Reading a nanobody interface on CysO, one mutation at a time

A phenylalanine projects from a short helix of CysO, a sulfur carrier protein from Chloroflexota. Along with a nearby valine and proline, it offers a greasy patch, with a serine, a glutamine and a glutamate close by. A 126-residue nanobody was varied against this surface. Every verdict on binding here came from scoring predicted structures, so both structures and outcomes were computed rather than measured.

The target sequence: MAKVRLAPVLRSFAGGSKIVNAQGDTLGALLTNLYQSYPSLKEQIQPEQELSRFVNVYVDDQDVRYLQGLETPVSESATVTLLPAMAGGR

The starting nanobody: QVQLQESGGGLVQAGGSLRLSCAASGRTSGIYWMGWYRQAPGKEREFVATIFGTVVGYYADSVKGRFTISRDNAKNTVYLQMNSLKPEDTAVYYCAAASENVLLRLVGSPESYNYWGQGTQVTVSS

The two are predicted to dock like this:
């Protein structure tokens, strides 16, 4: 399973956990698996079909917006990091 | 129950600086977000800045680069350092706190905050 690291602001939506495990071959599948364990994270990360503009997602320290987005491949040794986006509307 | 008390408002000339304080008292252990709103006469209350714990959250575009929010957890006090003040910054500044964690897309909405101070007047003369 890949590791999912949560910024402090997100942890209360995952029972207070800093790191959780999730499974999936792509970011989209991995996030869907994550939401089964922590449904309230979906409201933060992906309330609609696309990733929220208020959350940044990294796979192995690379911003998925510059990769394949939800189709970005995720290995079992990968680390997915969820951070709040910088103050919006700069 | 949480009580919020603002201080540090006053009259300052354009280009000047002020530092606002918001002291929180009562059951503060459940407070996740604290922030500042402002209301000018005849206008709606406007989001200014918010902080989660000691981690800066967001600023309104109108204040970015001029205002800095910070928090001293030991004193349960949030600060707003206001630099390069403009007449347009004239308003009553309100401290607000949220007793539950707030969705990131909603941290700018006043409905996300359930505790409010009485406000402190900031007047910036030209």
């Amino acid at each position: 399973m890949a590791k999912v690291r949560l910024a402090p602001v997100l942890r209360s939506f995952a029972g207070g956990s800093k790191i959780v495990n999730a499974q999936g071959d792509t970011l989209g599948a991995l996030l869907t698996n994550l939401y089964q364990s922590y449904p309230s994270l979906k409201e933060q990360i992906q309330p609609e079909q696309e990733l929220s503009r208020f959350v940044n997602v990294y796979v192995d320290d690379q911003d998925v917006r510059y990769l394949q987005g939800l189709e970005t491949p995720v290995s079992e040794s990968a680390t997915v990091t969820l951070l709040p986006a910088m103050a919006g509307g700069r | 129950q949480v009580q919020l008390q603002e201080s540090g408002g006053g009259l300052v000339q354009a280009g000047g600086s002020l530092r606002l304080s918001c002291a929180a008292s009562g059951r503060t252990s459940g407070i996740y977000w604290m922030g500042w709103y402002r209301q000018a006469p005849g206008k709606e209350r406007e989001f200014v800045a918010t902080i989660f714990g000691t981690v800066v959250g967001y600023y309104a575009d109108s204040v970015k680069g001029r205002f800095t929010i910070s928090r001293d957890n030991a004193k349960n006090t949030v600060y707003l350092q206001m630099n390069s003040l403009k007449p347009e910054d004239t308003a009553v500044y309100y401290c607000a706190a949220a007793s539950e964690n707030v969705l990131l897309r909603l941290v700018g909405s006043p409905e996300s905050y359930n505790y409010w101070g009485q406000g402190t007047q900031v007047t910036v003369s030209s």

Residues are numbered sequentially along each chain, without an antibody numbering scheme. In the starting model, all three of the binder's variable loops reached CysO: CDR1 through W33, CDR2 through F52 and Y58, and CDR3 through N101, L103, L104 and R105.

The first variant, Y58->F, removed the hydroxyl from a CDR2 tyrosine that rested against target M86 and A87. The mutation was predicted to leave the binder on par with the start, and it was not kept. The new ring lay against target G88, which suggests that the hydroxyl mattered little in this setting.

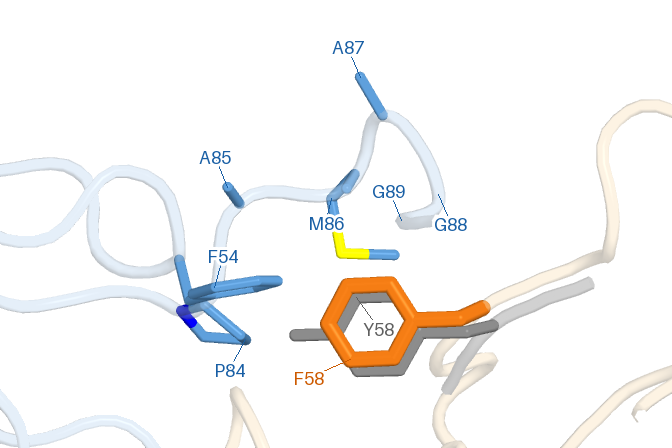
Y58->F near target M86, A87 and G88, with the old side chain in gray, the new one in orange and target residues in blue. Only one of the repeated predictions is pictured each time, with dashes for its possible hydrogen bonds; the discussion ignores those that don't recur across predictions.

F52->M put a flexible chain in place of the CDR2 ring that covered target P8 and V9. What this produced in the model was much weaker binding. No reliable pose emerged, but methionine may have lacked the broad, rigid face that suits those two residues.

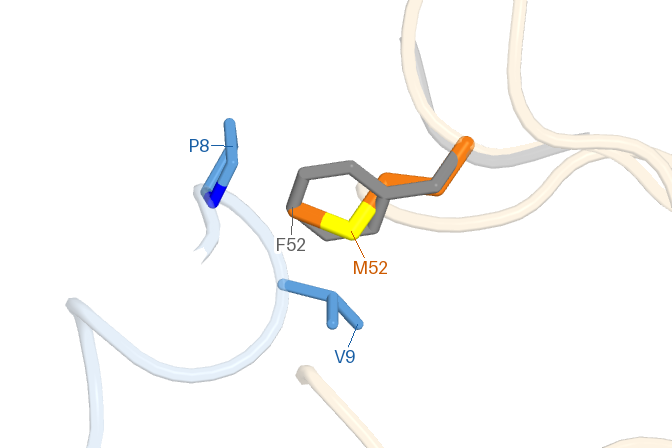
F52->M beside target P8 and V9.

L103->V shortened a CDR3 leucine nestled among target F13, E43 and Q44. The model estimated that this sharply diminished binding, and it could not place the binder with confidence. Valine probably fell short of spanning the gap between target F13 and the other two residues.

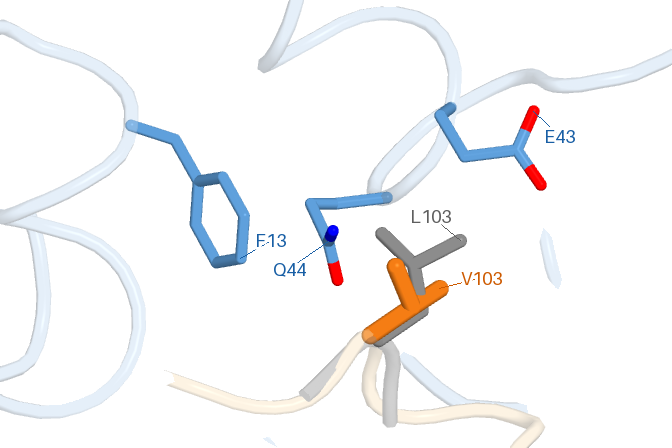
L103->V with target F13, E43 and Q44.

N101->D altered a CDR3 asparagine that hydrogen-bonded to target S12 and the backbone of V9, while leaning on F13. This variant was expected to bind far worse than the start. Its pose was uncertain, but an aspartate side chain cannot donate a hydrogen bond as an amide can, and its charge may have been costly to bury.

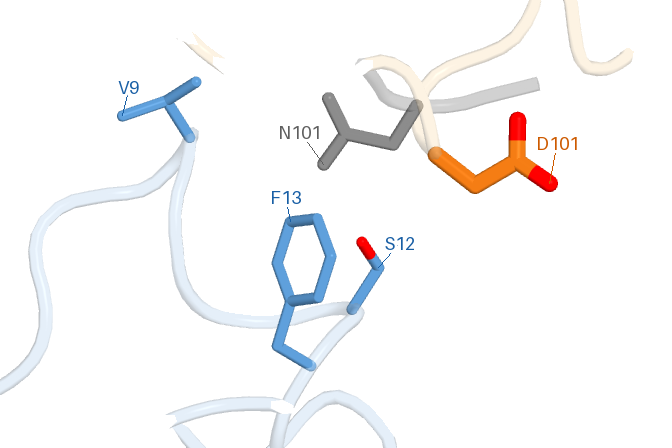
N101->D laid onto the earlier design's pose, with target V9, S12 and F13.

R105->W replaced a CDR3 arginine that formed a salt bridge with target E43, hydrogen-bonded to that residue's backbone and lay against target F54. In the prediction, the tryptophan form performed far worse than the start. There was no dependable structure to inspect, though a large neutral ring presumably could not make up for the lost charge pair.

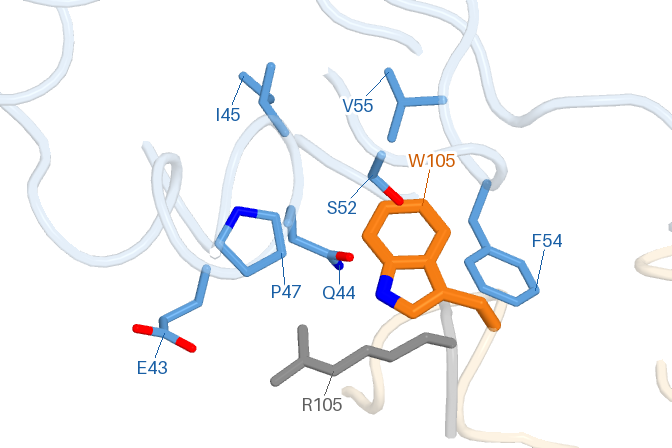
R105->W laid onto the earlier design's pose, with target E43, P47 and F54.

F52->V placed a small, branched side chain where the binder's ring met target P8 and V9. The binder bearing it was predicted to engage CysO much less tightly than the start did. The model found no convincing arrangement, perhaps because valine, though hydrophobic, covered too little of the patch.

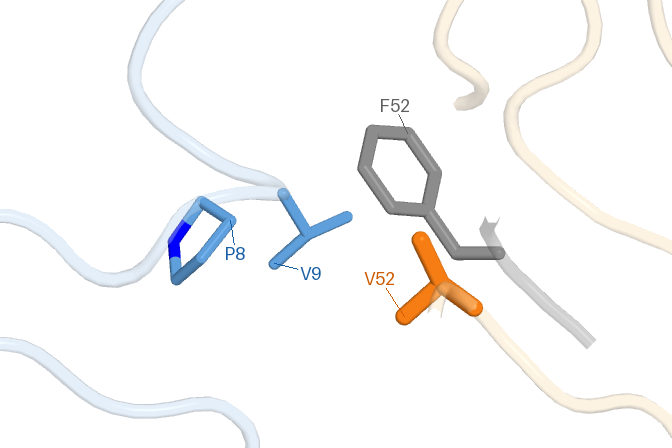
F52->V next to target P8 and V9.

L103->P introduced proline at the CDR3 position touching target F13, E43 and Q44. By the model's account, this made the binder far inferior to the start, with no trustworthy pose. Proline has less reach than leucine, and its constrained backbone may also have bent the loop.

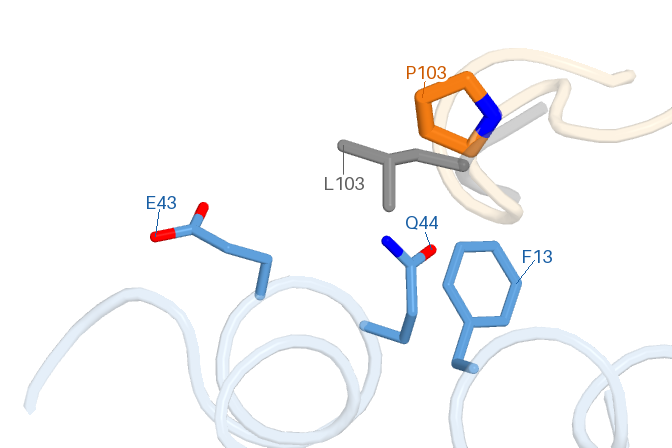
L103->P among target F13, E43 and Q44.

V102->I added one carbon to a CDR3 residue that only grazed target F13 and Q44. The result was tighter predicted binding, so this became the best design so far and I102 was carried forward. Isoleucine still only brushed the same pair, leaving the gain unexplained by contacts. It might have steadied the loop between binder N101 and L103.

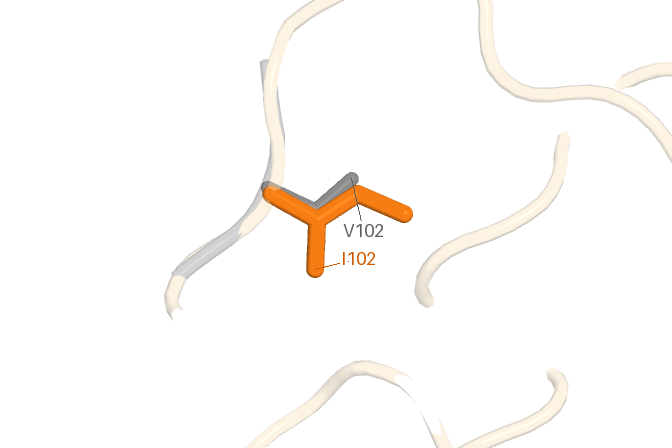
V102->I, with no target residue close enough to be drawn.

On that background, F52->L exchanged the ring over target P8 and V9 for leucine. The model estimated a large loss of binding and gave no firm pose. With methionine, valine and leucine all faring alike, greasiness alone seemed insufficient here, pointing to a need for an aromatic face.

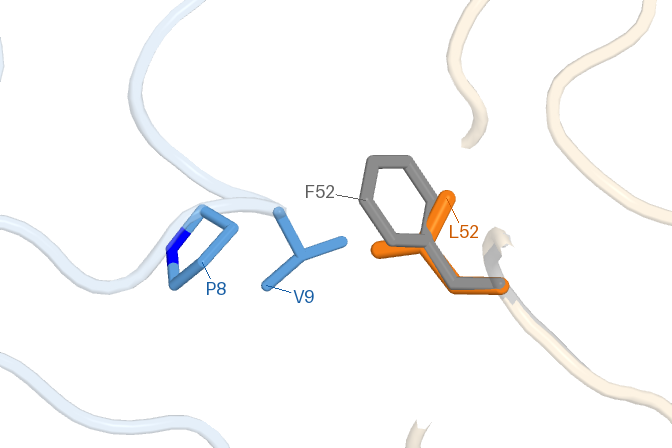
F52->L laid onto the earlier design's pose, with target P8 and V9.

R105->N substituted a short, neutral amide for the arginine that held target E43 and touched F54. The variant was predicted to bind far worse than the best design so far, and its placement was unresolved. Asparagine can form hydrogen bonds, but like tryptophan it lacks the positive charge that probably anchored this part of CDR3.

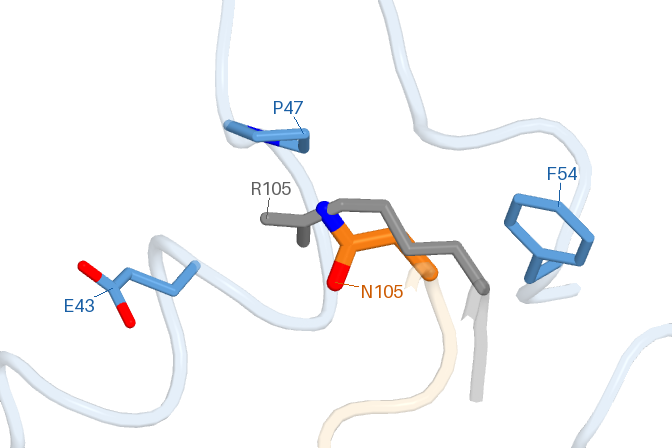
R105->N with target E43, P47 and F54.

L103->A cut the leucine lying against target F13, E43 and Q44 down to a methyl group. In the computation, this form performed far worse than the best design so far. No credible complex came out of it. Alanine, valine and proline are all shorter than leucine, so lost reach was the simplest shared explanation.

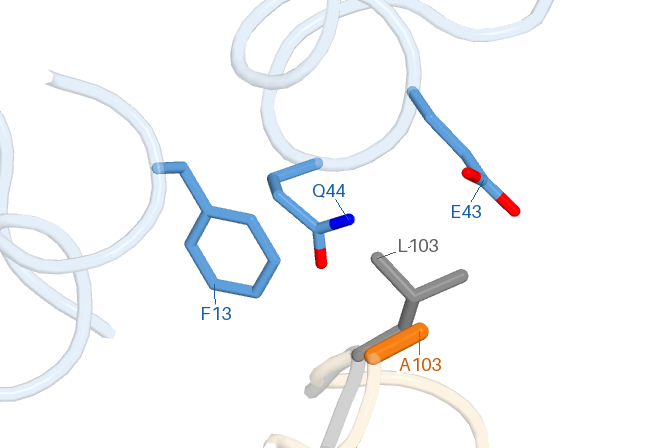
L103->A facing target F13, E43 and Q44.

N101->S shortened the asparagine that bonded to target S12 and the V9 backbone and touched F13. The binder bearing serine was expected to engage CysO less tightly than the best design so far. It kept the bond to S12 and the contact with F13 but lost the bond to V9, which likely accounted for the decline.

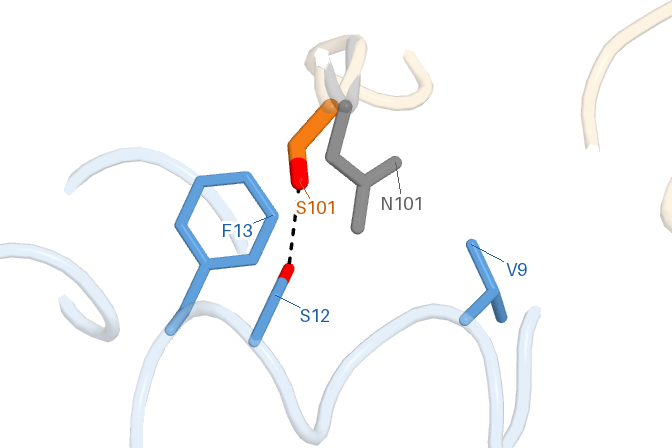
N101->S beside target V9, S12 and F13.

N101->D then came up again, now alongside I102, replacing the same amide that linked target V9 and S12. It was predicted to make the binder far inferior to the best design so far, once more without a reliable pose. The loss exceeded that from serine, consistent with a charge penalty on top of a missing hydrogen-bond donor.

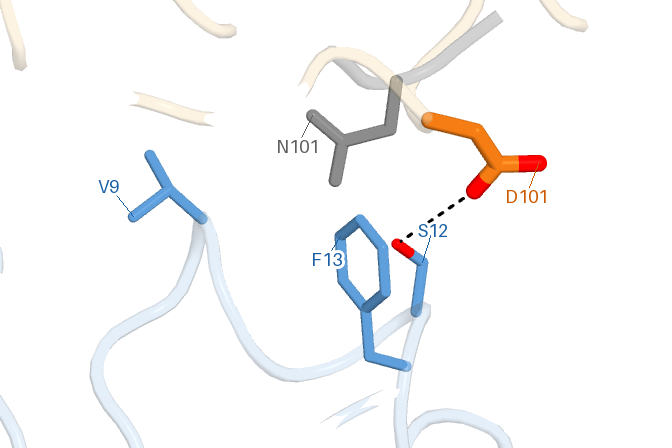
N101->D with target V9, S12 and F13.

F52->W enlarged the CDR2 ring that sat on target P8 and V9. This produced tighter modelled binding, and W52 joined I102 in the best design so far. Tryptophan touched the same two residues, while binder L104 lost its contact with target V9. The broader ring probably covered the proline and valine more fully, an idea that also fits the losses with the three non-aromatic replacements.

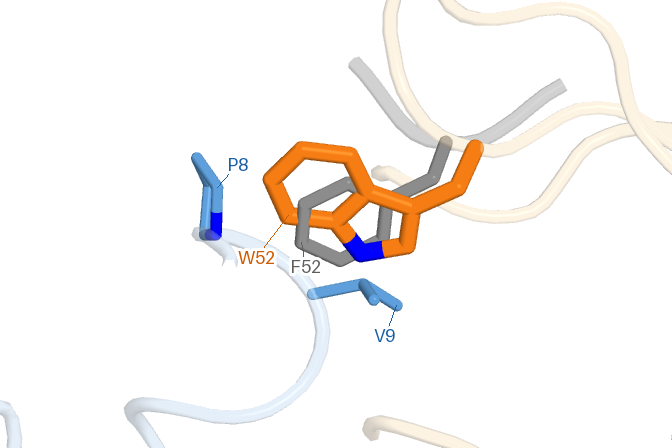
F52->W against target P8 and V9.

L104->I moved the branch point of a CDR3 leucine that rested on target F54 and P84 and bonded through its backbone to target Q44. The model estimated that this greatly diminished binding. The contacts did not explain why, since isoleucine kept them all and added packing against target V9 and Q44. Branching nearer the backbone may have strained the loop.

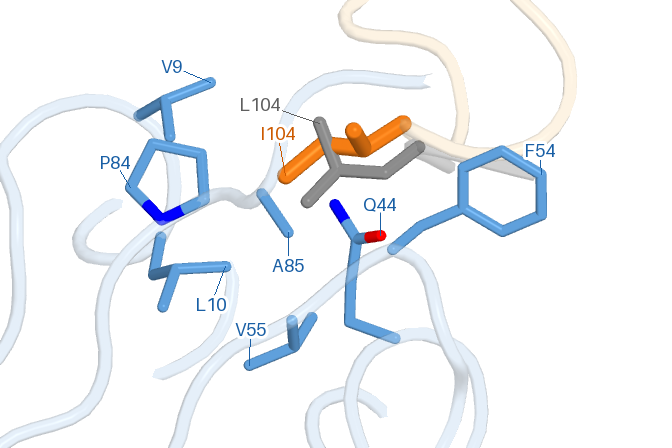
L104->I with target V9, Q44, F54 and P84.

G57->V gave a side chain to a CDR2 glycine at the very edge of target M86 and A87. This variant was predicted to bind better than the best design so far, and it was kept. Valine hardly touched those residues either, so the contacts offered no clear cause. Replacing a flexible glycine could have helped hold CDR2 in shape.

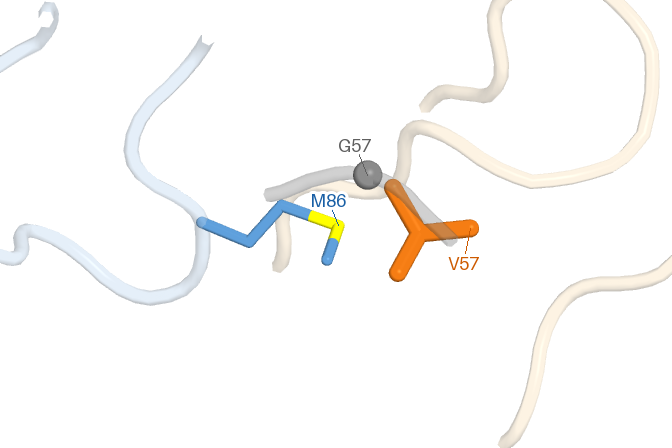
G57->V near target M86.

The best design overall carried F52->W + G57->V + V102->I, and its predicted binding was far better than that of the start.

Its sequence: QVQLQESGGGLVQAGGSLRLSCAASGRTSGIYWMGWYRQAPGKEREFVATIWGTVVVYYADSVKGRFTISRDNAKNTVYLQMNSLKPEDTAVYYCAAASENILLRLVGSPESYNYWGQGTQVTVSS

The interface was modelled with confidence. Binder W33 and W52 shared target V9, binder V56 lay against target P84, and binder Y58 hydrogen-bonded to the backbone of target A85. CDR3 kept its hydrogen bonds and salt bridge, with R105 also reaching target P47.

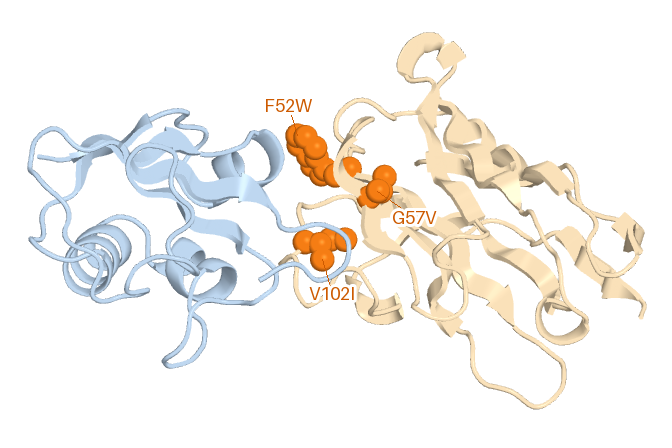
The whole final complex, with the target in pale blue, the binder in pale orange and side chains that differ from the start as orange spheres.

For this face of CysO, the predictions favor an interface carried by binder position 52 and a short stretch of CDR3. Position 52 calls for a broad aromatic ring over target P8 and V9, with tryptophan the best of those tried. In CDR3, they favor asparagine at 101 to bond with target S12 and the V9 backbone, leucine at 103 against target F13, leucine at 104 against target F54 and P84, and arginine at 105 to pair with target E43. At the margins, they prefer isoleucine at binder position 102 and valine at 57, while 58 accepted either tyrosine or phenylalanine in the starting design. They argue against non-aromatic side chains at 52, a negative charge or shorter reach at 101, smaller residues at 103, isoleucine at 104 and loss of the positive charge at 105.